The target is a BEN domain-containing protein from Hexacorallia. Its site consists of one face of a long helix and a nearby loop, and the binder is a helical miniprotein of 67 residues.

Target sequence: MIAAKRKVLPSDKFGETRSSNQKEAAIKFPRKQHCTRCDSLLAEMNELKAANTLLTNQLNQYRSGTTDAEAPRPGKVPKAIAEQHQMIELCPGKRVYVYESHITKAHTKKTATATACFLLSCFYKDAELIGKSLTEKNGKPCLDVDIIESILSFIRKRFNGISNSPVCIALRNKITCLEACALKKQGQ

Starting binder: SYFEREARRLQREARRATSLRTALRVAREQRRLFERVMREPVDEDPRGLELAEEINAFLTRFLARLQ

Backbone model:
């Protein structure tokens, strides 16, 4: 077996014990002044450290939510936690969870667009929608793609023959209306 | 389980990494695995959270050692 990263050389060339195991000691890379590659890797490392802090916070949030006293919000919840709180998938196999009362309420809506807008409000508070987009266009932060896809799949299943486009337009219009209302109040 | 095998594979790759580029690639893959475990646990049992804790603990220590 070729040791990792040595695809050019035969696997029997060097049986040295120094192959590629990372040690507990800090891994330190020499850095030249004006080394653009070194600076890029350092920036990437700092971004990953920041992202890991966010993952730690996310894990702590879920641990806090596993107590009997706290119910998780609708969304991407680990299945074991969702089952503990009697949540159900909005669309089977998509792992986006709501409460049964949300499904019941969604079925009282008469149109695809009213249903989609109601479901969006189950996953996001109004303040969380302001400044967001459905896709990664125009530099805005994007809503969770898995949540949006689950809403669209639910709508397609319930309203046979409807395309995603009018539903997405309605969801975008809801966000735009919330933004407009917030700006008007800010001006008062 | 699949997530456990993937977590162990990535931890082995992290221990073998000899460059910062490779170490960061492996750390990024471990972050993505964590996000999948938190979202889509295959076996649907408490070990999903336990595995997520193991991945997070490894990542925290690994990233702290990188210079």
């Amino acid at each position: 077996m070729i040791a990792a990263k040595r695809k050019v050389l035969p696997s029997d060339k060097f049986g040295e014990t120094r192959s590629s195991n990372q040690k507990e000691a800090a891994i330190k890379f020499p850095r030249k002044q004006h080394c653009t590659r070194c600076d890029s890797l350092l920036a990437e490392m700092n971004e990953l450290k920041a992202a890991n802090t966010l993952l730690t916070n996310q894990l702590n949030q879920y641990r806090s939510g596993t107590t009997d006293a706290e119910a998780p919000r609708p969304g991407k919840v680990p299945k074991a936690i969702a089952e503990q709180h009697q949540m159900i998938e909005l669309c089977p196999g998509k792992r986006v969870y709501v409460y049964e009362s949300h499904i019941t309420k969604a079925h009282t809506k008469k149109t695809a667009t009213a249903t989609a807008c109601f479901l969006l409000s189950c996953f996001y508070k109004d303040a969380e929608l302001i400044g967001k987009s459905l896709t990664e266009k125009n530099g805005k932060p994007c809503l969770d793609v898995d949540i949006i896809e689950s809403i669209l799949s639910f709508i397609r299943k319930r309203f046979n023959g409807i395309s995603n486009s009018p539903v997405c337009i309605a969801l975008r219009n809801k966000i735009t209306c919330l933004e407009a209302c917030a700006l008007k109040k800010q001006g008062q | 389980s699949y997530f456990e095998r993937e977590a162990r594979r990535l931890q082995r790759e992290a221990r073998r990494a000899t460059s910062l580029r490779t170490a960061l690639r492996v750390a990024r893959e471990q972050r993505r695995l964590f996000e999948r475990v938190m979202r889509e646990p295959v076996d649907e049992d408490p070990r999903g959270l336990e595995l997520a804790e193991e991945i997070n603990a490894f990542l925290t220590r690994f990233l702290a050692r990188l210079q």

Every structure and binding outcome here is computed, and none is measured.

Problem. True or false: with R65Y and L66S, near its C-terminus, the binder is predicted to bind less tightly than the starting design, our running best.

Solution. True, it is predicted to bind less tightly. Binder Arg65 lies against target Glu24 and forms a backbone hydrogen bond with Ile27, while binder Leu66 touches target Ile27 and Met45. The variant cannot be placed reliably. Small, polar serine may leave that hydrophobic patch uncovered, but either change could be responsible.

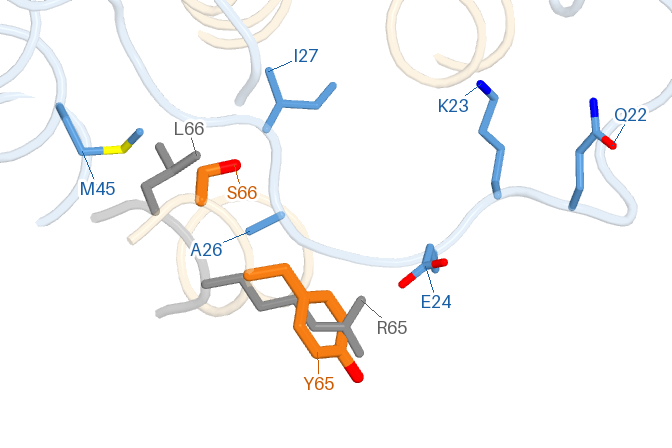
R65Y and L66S near target Glu24, Ile27 and Met45, with old side chains gray, new ones orange and target residues blue. Here and below, any dashes link polar atoms that lie close in one sampled model; the text follows the consensus of the predictions, so the two can differ.

Problem. Is the F62N variant, changed in helix 3, predicted to bind less or more avidly than the running best?

Solution. About equally avidly, by prediction. Neither Phe62 nor Asn62 of the binder keeps steady contact with the target. The pose shifts and picks up contacts elsewhere, including a salt bridge from binder Arg15 to target Glu24, without a net benefit. The change is not kept.

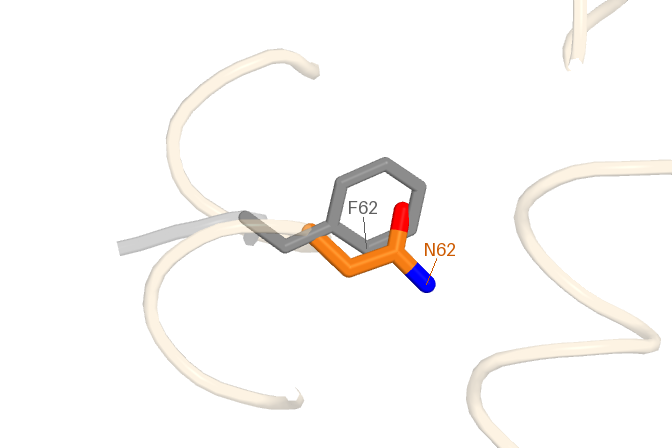
F62N, with no target residue close enough to be drawn.

Problem. If we introduce P46K in helix 3, should we expect the binder to improve?

Solution. No, expect a decline. Binder Pro46 has no lasting target contact, yet the lysine variant finds no dependable pose. The contacts do not explain this, and proline stays.

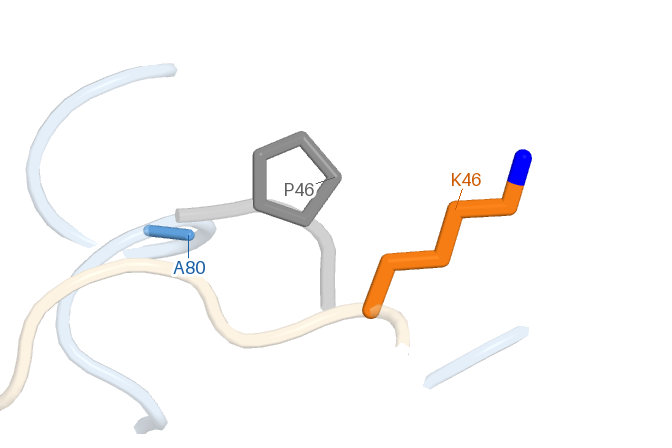
P46K near target Ala80.

Problem. Do E35I and P41T, both in helix 2, make the binder stick better in the prediction?

Solution. Yes, predicted binding improves. Binder Glu35 only grazes target Leu55, whereas Ile35 rests firmly on it. Position 41 makes no steady contact as proline or threonine. The pose shifts, adding a backbone hydrogen bond from binder Val42 to target Tyr62. A hydrophobic side chain plausibly suits exposed leucine better than a charged one, though the trial cannot separate the changes. Both enter the running best.

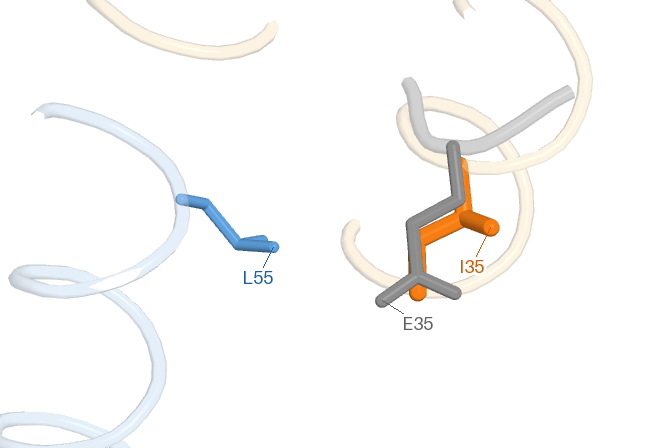
E35I beside target Leu55.

Problem. Does S19Y, in the loop before helix 2, impair predicted binding?

Solution. Yes, predicted binding is severely impaired. Binder Ser19 just brushes target Phe29, and with tyrosine no reliable pose emerges. The large ring may crowd the target's loop, or the binder's turn may need serine. Ser19 stays.

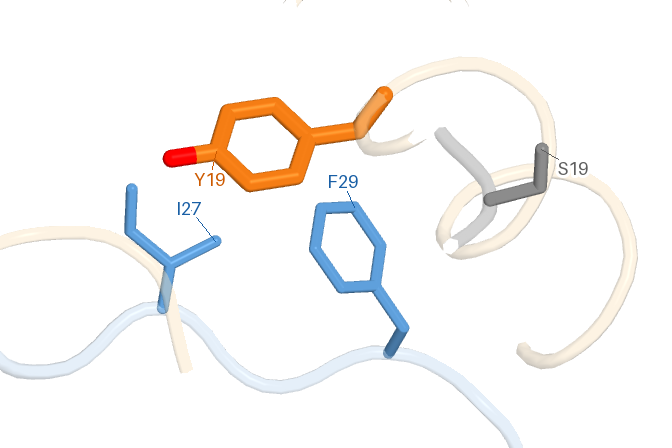
S19Y near target Ile27 and Phe29.

Problem. True or false: with E53D and L63V in helix 3, the binder is predicted to bind less tightly than the running best.

Solution. True, and the predicted loss is large. Binder Glu53 touches target Leu59 and forms a salt bridge with Arg63, while binder Leu63 nestles against target Leu48, Lys49 and Asn52. The variant has no trustworthy pose. Both replacements are shorter and less favorable in a helix, so either may cost reach or stability. Neither is kept.

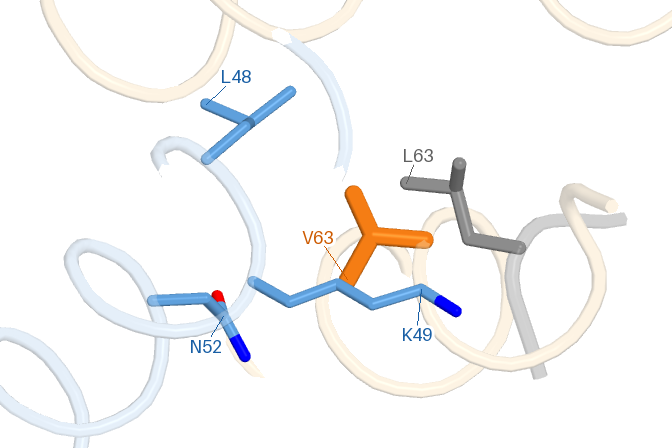
L63V beside target Leu48, Lys49 and Asn52.

Problem. With L20W and F34W in helix 2, is the binder predicted to bind less or more avidly than the running best?

Solution. Far less avidly, by prediction. Binder Leu20 sits against target Phe29 and Leu41, and binder Phe34 against target Leu55 and Leu59. With both tryptophans, the binder's placement becomes uncertain. Their bulk may keep the helix from seating, although we cannot tell which matters more. Both are dropped.

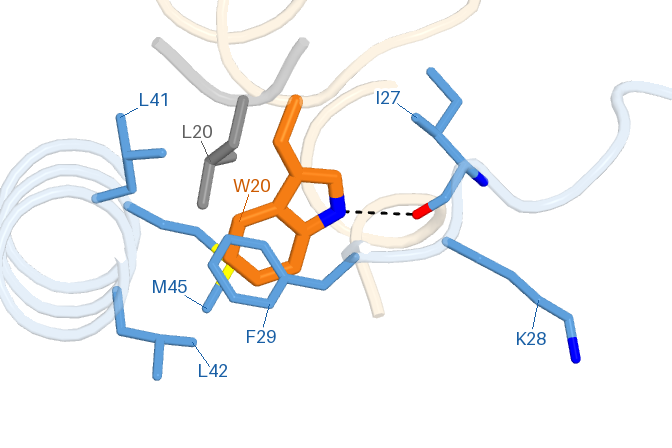
L20W among target Ile27, Phe29, Leu41 and Met45.

Problem. If we introduce F34L in helix 2, should we expect the binder to improve?

Solution. Yes, improvement is expected. Binder Leu34 keeps the contact with target Leu55 but gives up Leu59. As the pose shifts, binder Arg31 reaches target Leu48, binder Met38 reaches target Leu55, and binder Asn56 hydrogen-bonds to target Asn52. Hydrogen bonds to target Tyr62 are lost, as is binder Glu53's contact with target Leu59. A smaller hydrophobic residue may let the helices settle together better. F34L joins the running best.

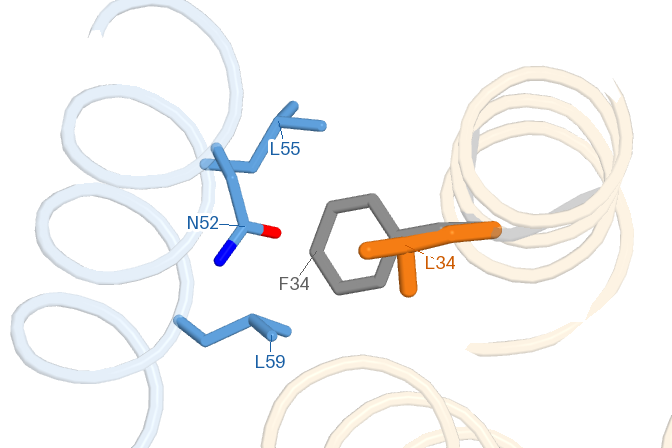
F34L near target Asn52, Leu55 and Leu59.

Problem. Do L20M in helix 2 and R65K in helix 3 make the binder stick better in the prediction?

Solution. No, predicted binding stays roughly where it was. Flexible Met20 touches target Leu41 just as Leu20 does. Binder Arg65 has a salt bridge to target Glu24 and hydrogen bonds to the backbone of Ala25 and Ile27, none of which Lys65 maintains. Binder Gln67 also loses contacts with that loop. These contacts may be dispensable, or the methionine may compensate. Neither change is kept.

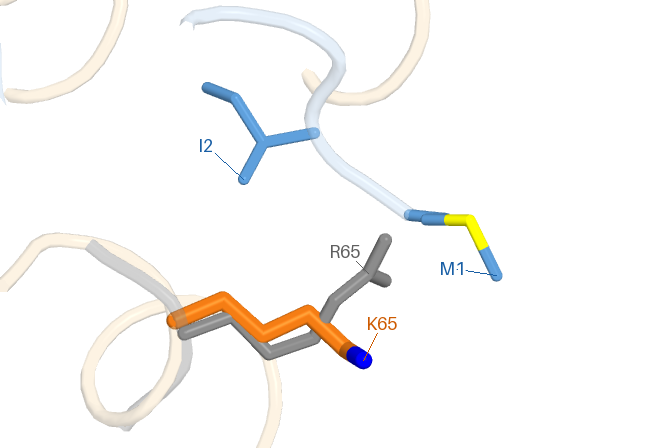
R65K with target Met1 and Ile2.

Problem. Does P46H, in helix 3, impair predicted binding?

Solution. No, predicted binding is left intact. Binder His46 only skims target Ala80, where proline has no steady contact, and the shifted pose separates binder Arg31 from target Leu55. The contacts leave it unclear why histidine is tolerated when lysine is not. Proline stays.

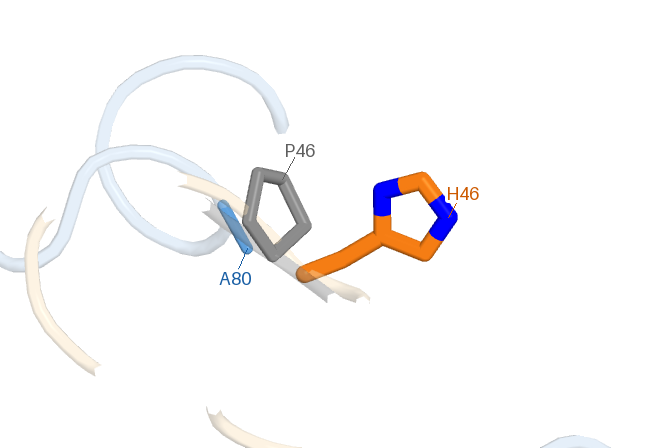
P46H near target Ala80.

Problem. True or false: the L20A variant, changed at the start of helix 2, is predicted to bind less tightly than the running best.

Solution. False, it is predicted to bind more tightly. Binder Leu20 touches target Leu41, while Ala20 meets target Phe29 instead. In the shifted pose, binder Ala23 moves from target Phe29 to Ile27, binder Leu24 gains target Phe29, and binder Arg28 leans on target Glu44. Binder Leu24 and Arg31 both leave target Leu48. Alanine probably makes room for the target's loop, a reading consistent with the paired trials of methionine and tryptophan here. L20A joins the running best.

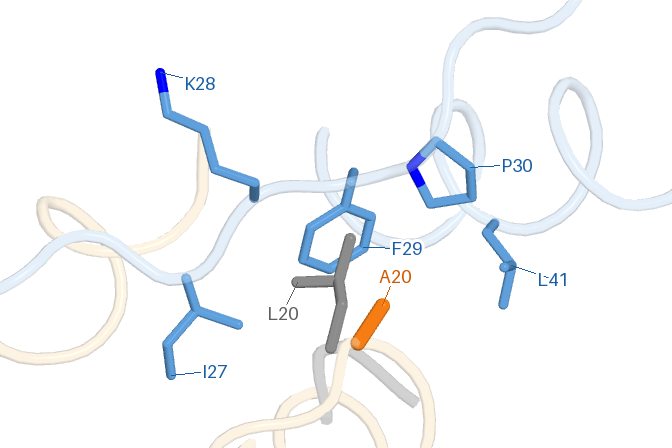
L20A near target Ile27, Phe29 and Leu41.

Problem. With E53Q and T60E in helix 3, is the binder predicted to bind less or more avidly than the running best?

Solution. Less avidly, by prediction. Neutral Gln53 loses the salt bridge from binder Glu53 to target Arg63 and scarcely reaches target Leu59. Longer Glu60 loses the hydrogen bond from binder Thr60 to target Asn52, merely grazing Asn52 and Thr56. Either loss could explain the decline, and both changes are dropped.

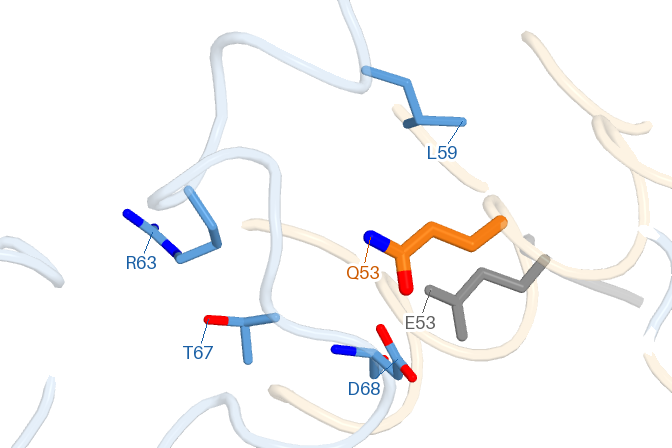
E53Q near target Leu59 and Arg63.

Problem. If we introduce E40D in helix 2 together with P46H in helix 3, should we expect the binder to improve?

Solution. No, expect no meaningful change. Neither binder position holds a target contact before or after, and aspartate preserves glutamate's charge. The running best stands.

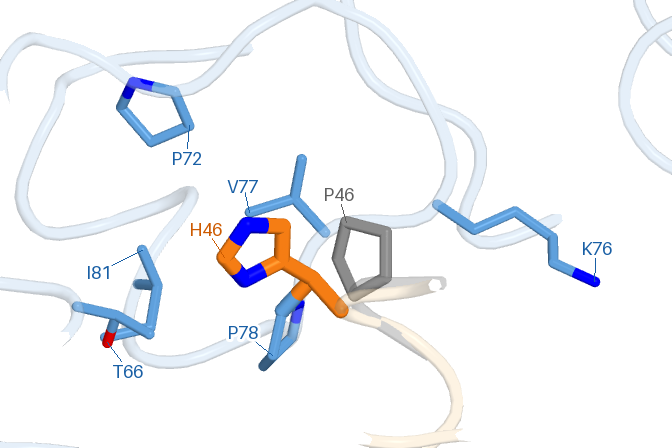
P46H with target Thr66, Pro72, Lys76 and Pro78.

Problem. Does L66I, in the C-terminal tail, make the binder stick better in the prediction?

Solution. No, it makes predicted binding worse. Like Leu66, binder Ile66 contacts target Ile27, Phe29 and Met45, but the backbone hydrogen bond to target Lys49 disappears. Isoleucine branches closer to the backbone, which may hold the tail at a poorer angle. Leucine stays.

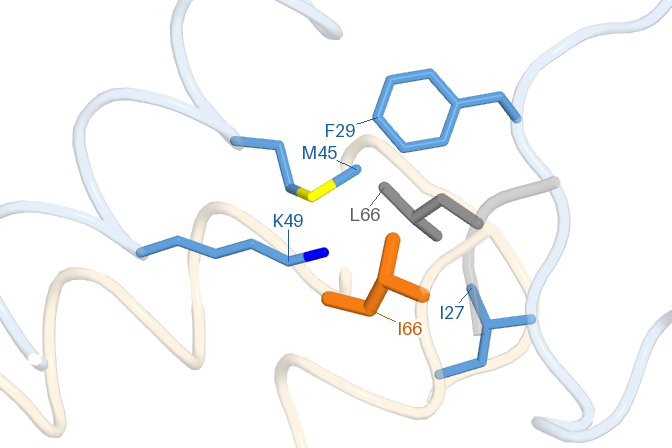
L66I among target Ile27, Phe29, Met45 and Lys49.

Problem. Does P46H alone impair predicted binding now that the running best carries Ala20?

Solution. No, predicted binding is about the same. Binder His46 makes only glancing contact with target Arg63, and binder Arg31 trades target Ala51 for Leu48. The position still seems peripheral, and the change is not kept.

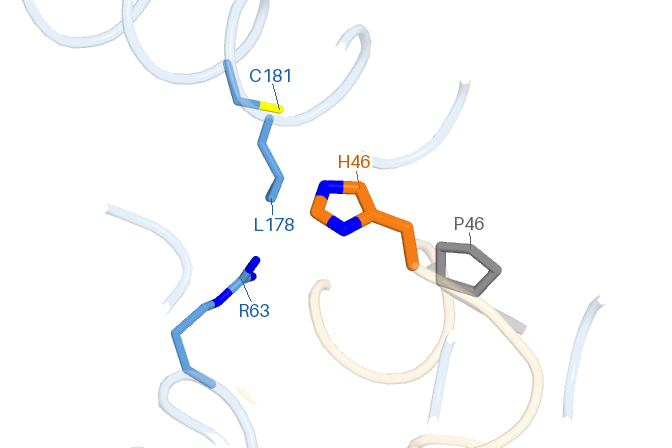
P46H with target Arg63, Leu178 and Cys181.

The best design overall carries L20A, F34L, E35I and P41T. It is predicted to bind far better than the starting design, and its interface is modelled with confidence.

Final binder: SYFEREARRLQREARRATSARTALRVAREQRRLLIRVMRETVDEDPRGLELAEEINAFLTRFLARLQ

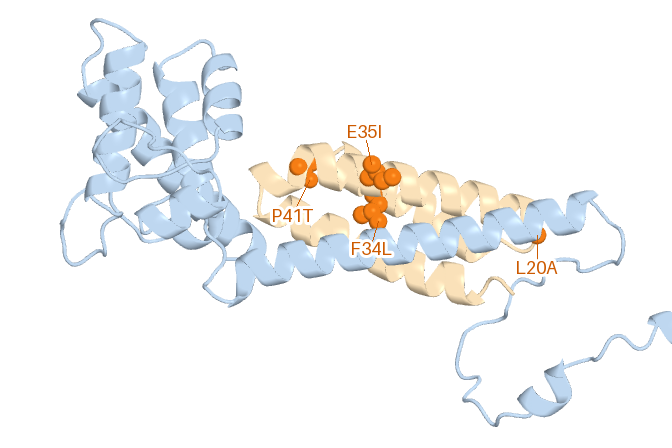
The whole final complex, with the target pale blue, the binder pale orange and side chains that differ from the start as orange spheres.

What does this target want? The predictions favor moderately sized hydrophobic side chains along its helix: binder Leu34, Ile35 and Met38 around target Leu55 and Leu59, and binder Leu24 and Leu63 over the stretch from target Leu41 to Asn52. Beside target Phe29, they favor small residues, binder Ser19 and Ala20. At binder position 66 they favor leucine, which covers target Ile27, Phe29 and Met45 while its backbone bonds to Lys49.

The favored design also keeps matched polar partners: binder Arg28 with target Glu44, binder Glu53 with target Arg63, and binder Asn56 and Thr60 with target Asn52. Of these, positions 53 and 60 are tested only in paired changes, and the others not at all.

The predictions argue against tyrosine at binder position 19, lysine at 46 and isoleucine at 66. On the weaker evidence of paired changes, they also discourage tryptophan at 20 and 34, shorter side chains at 53, 63 and 66, and giving up the polar contacts at 53 and 60.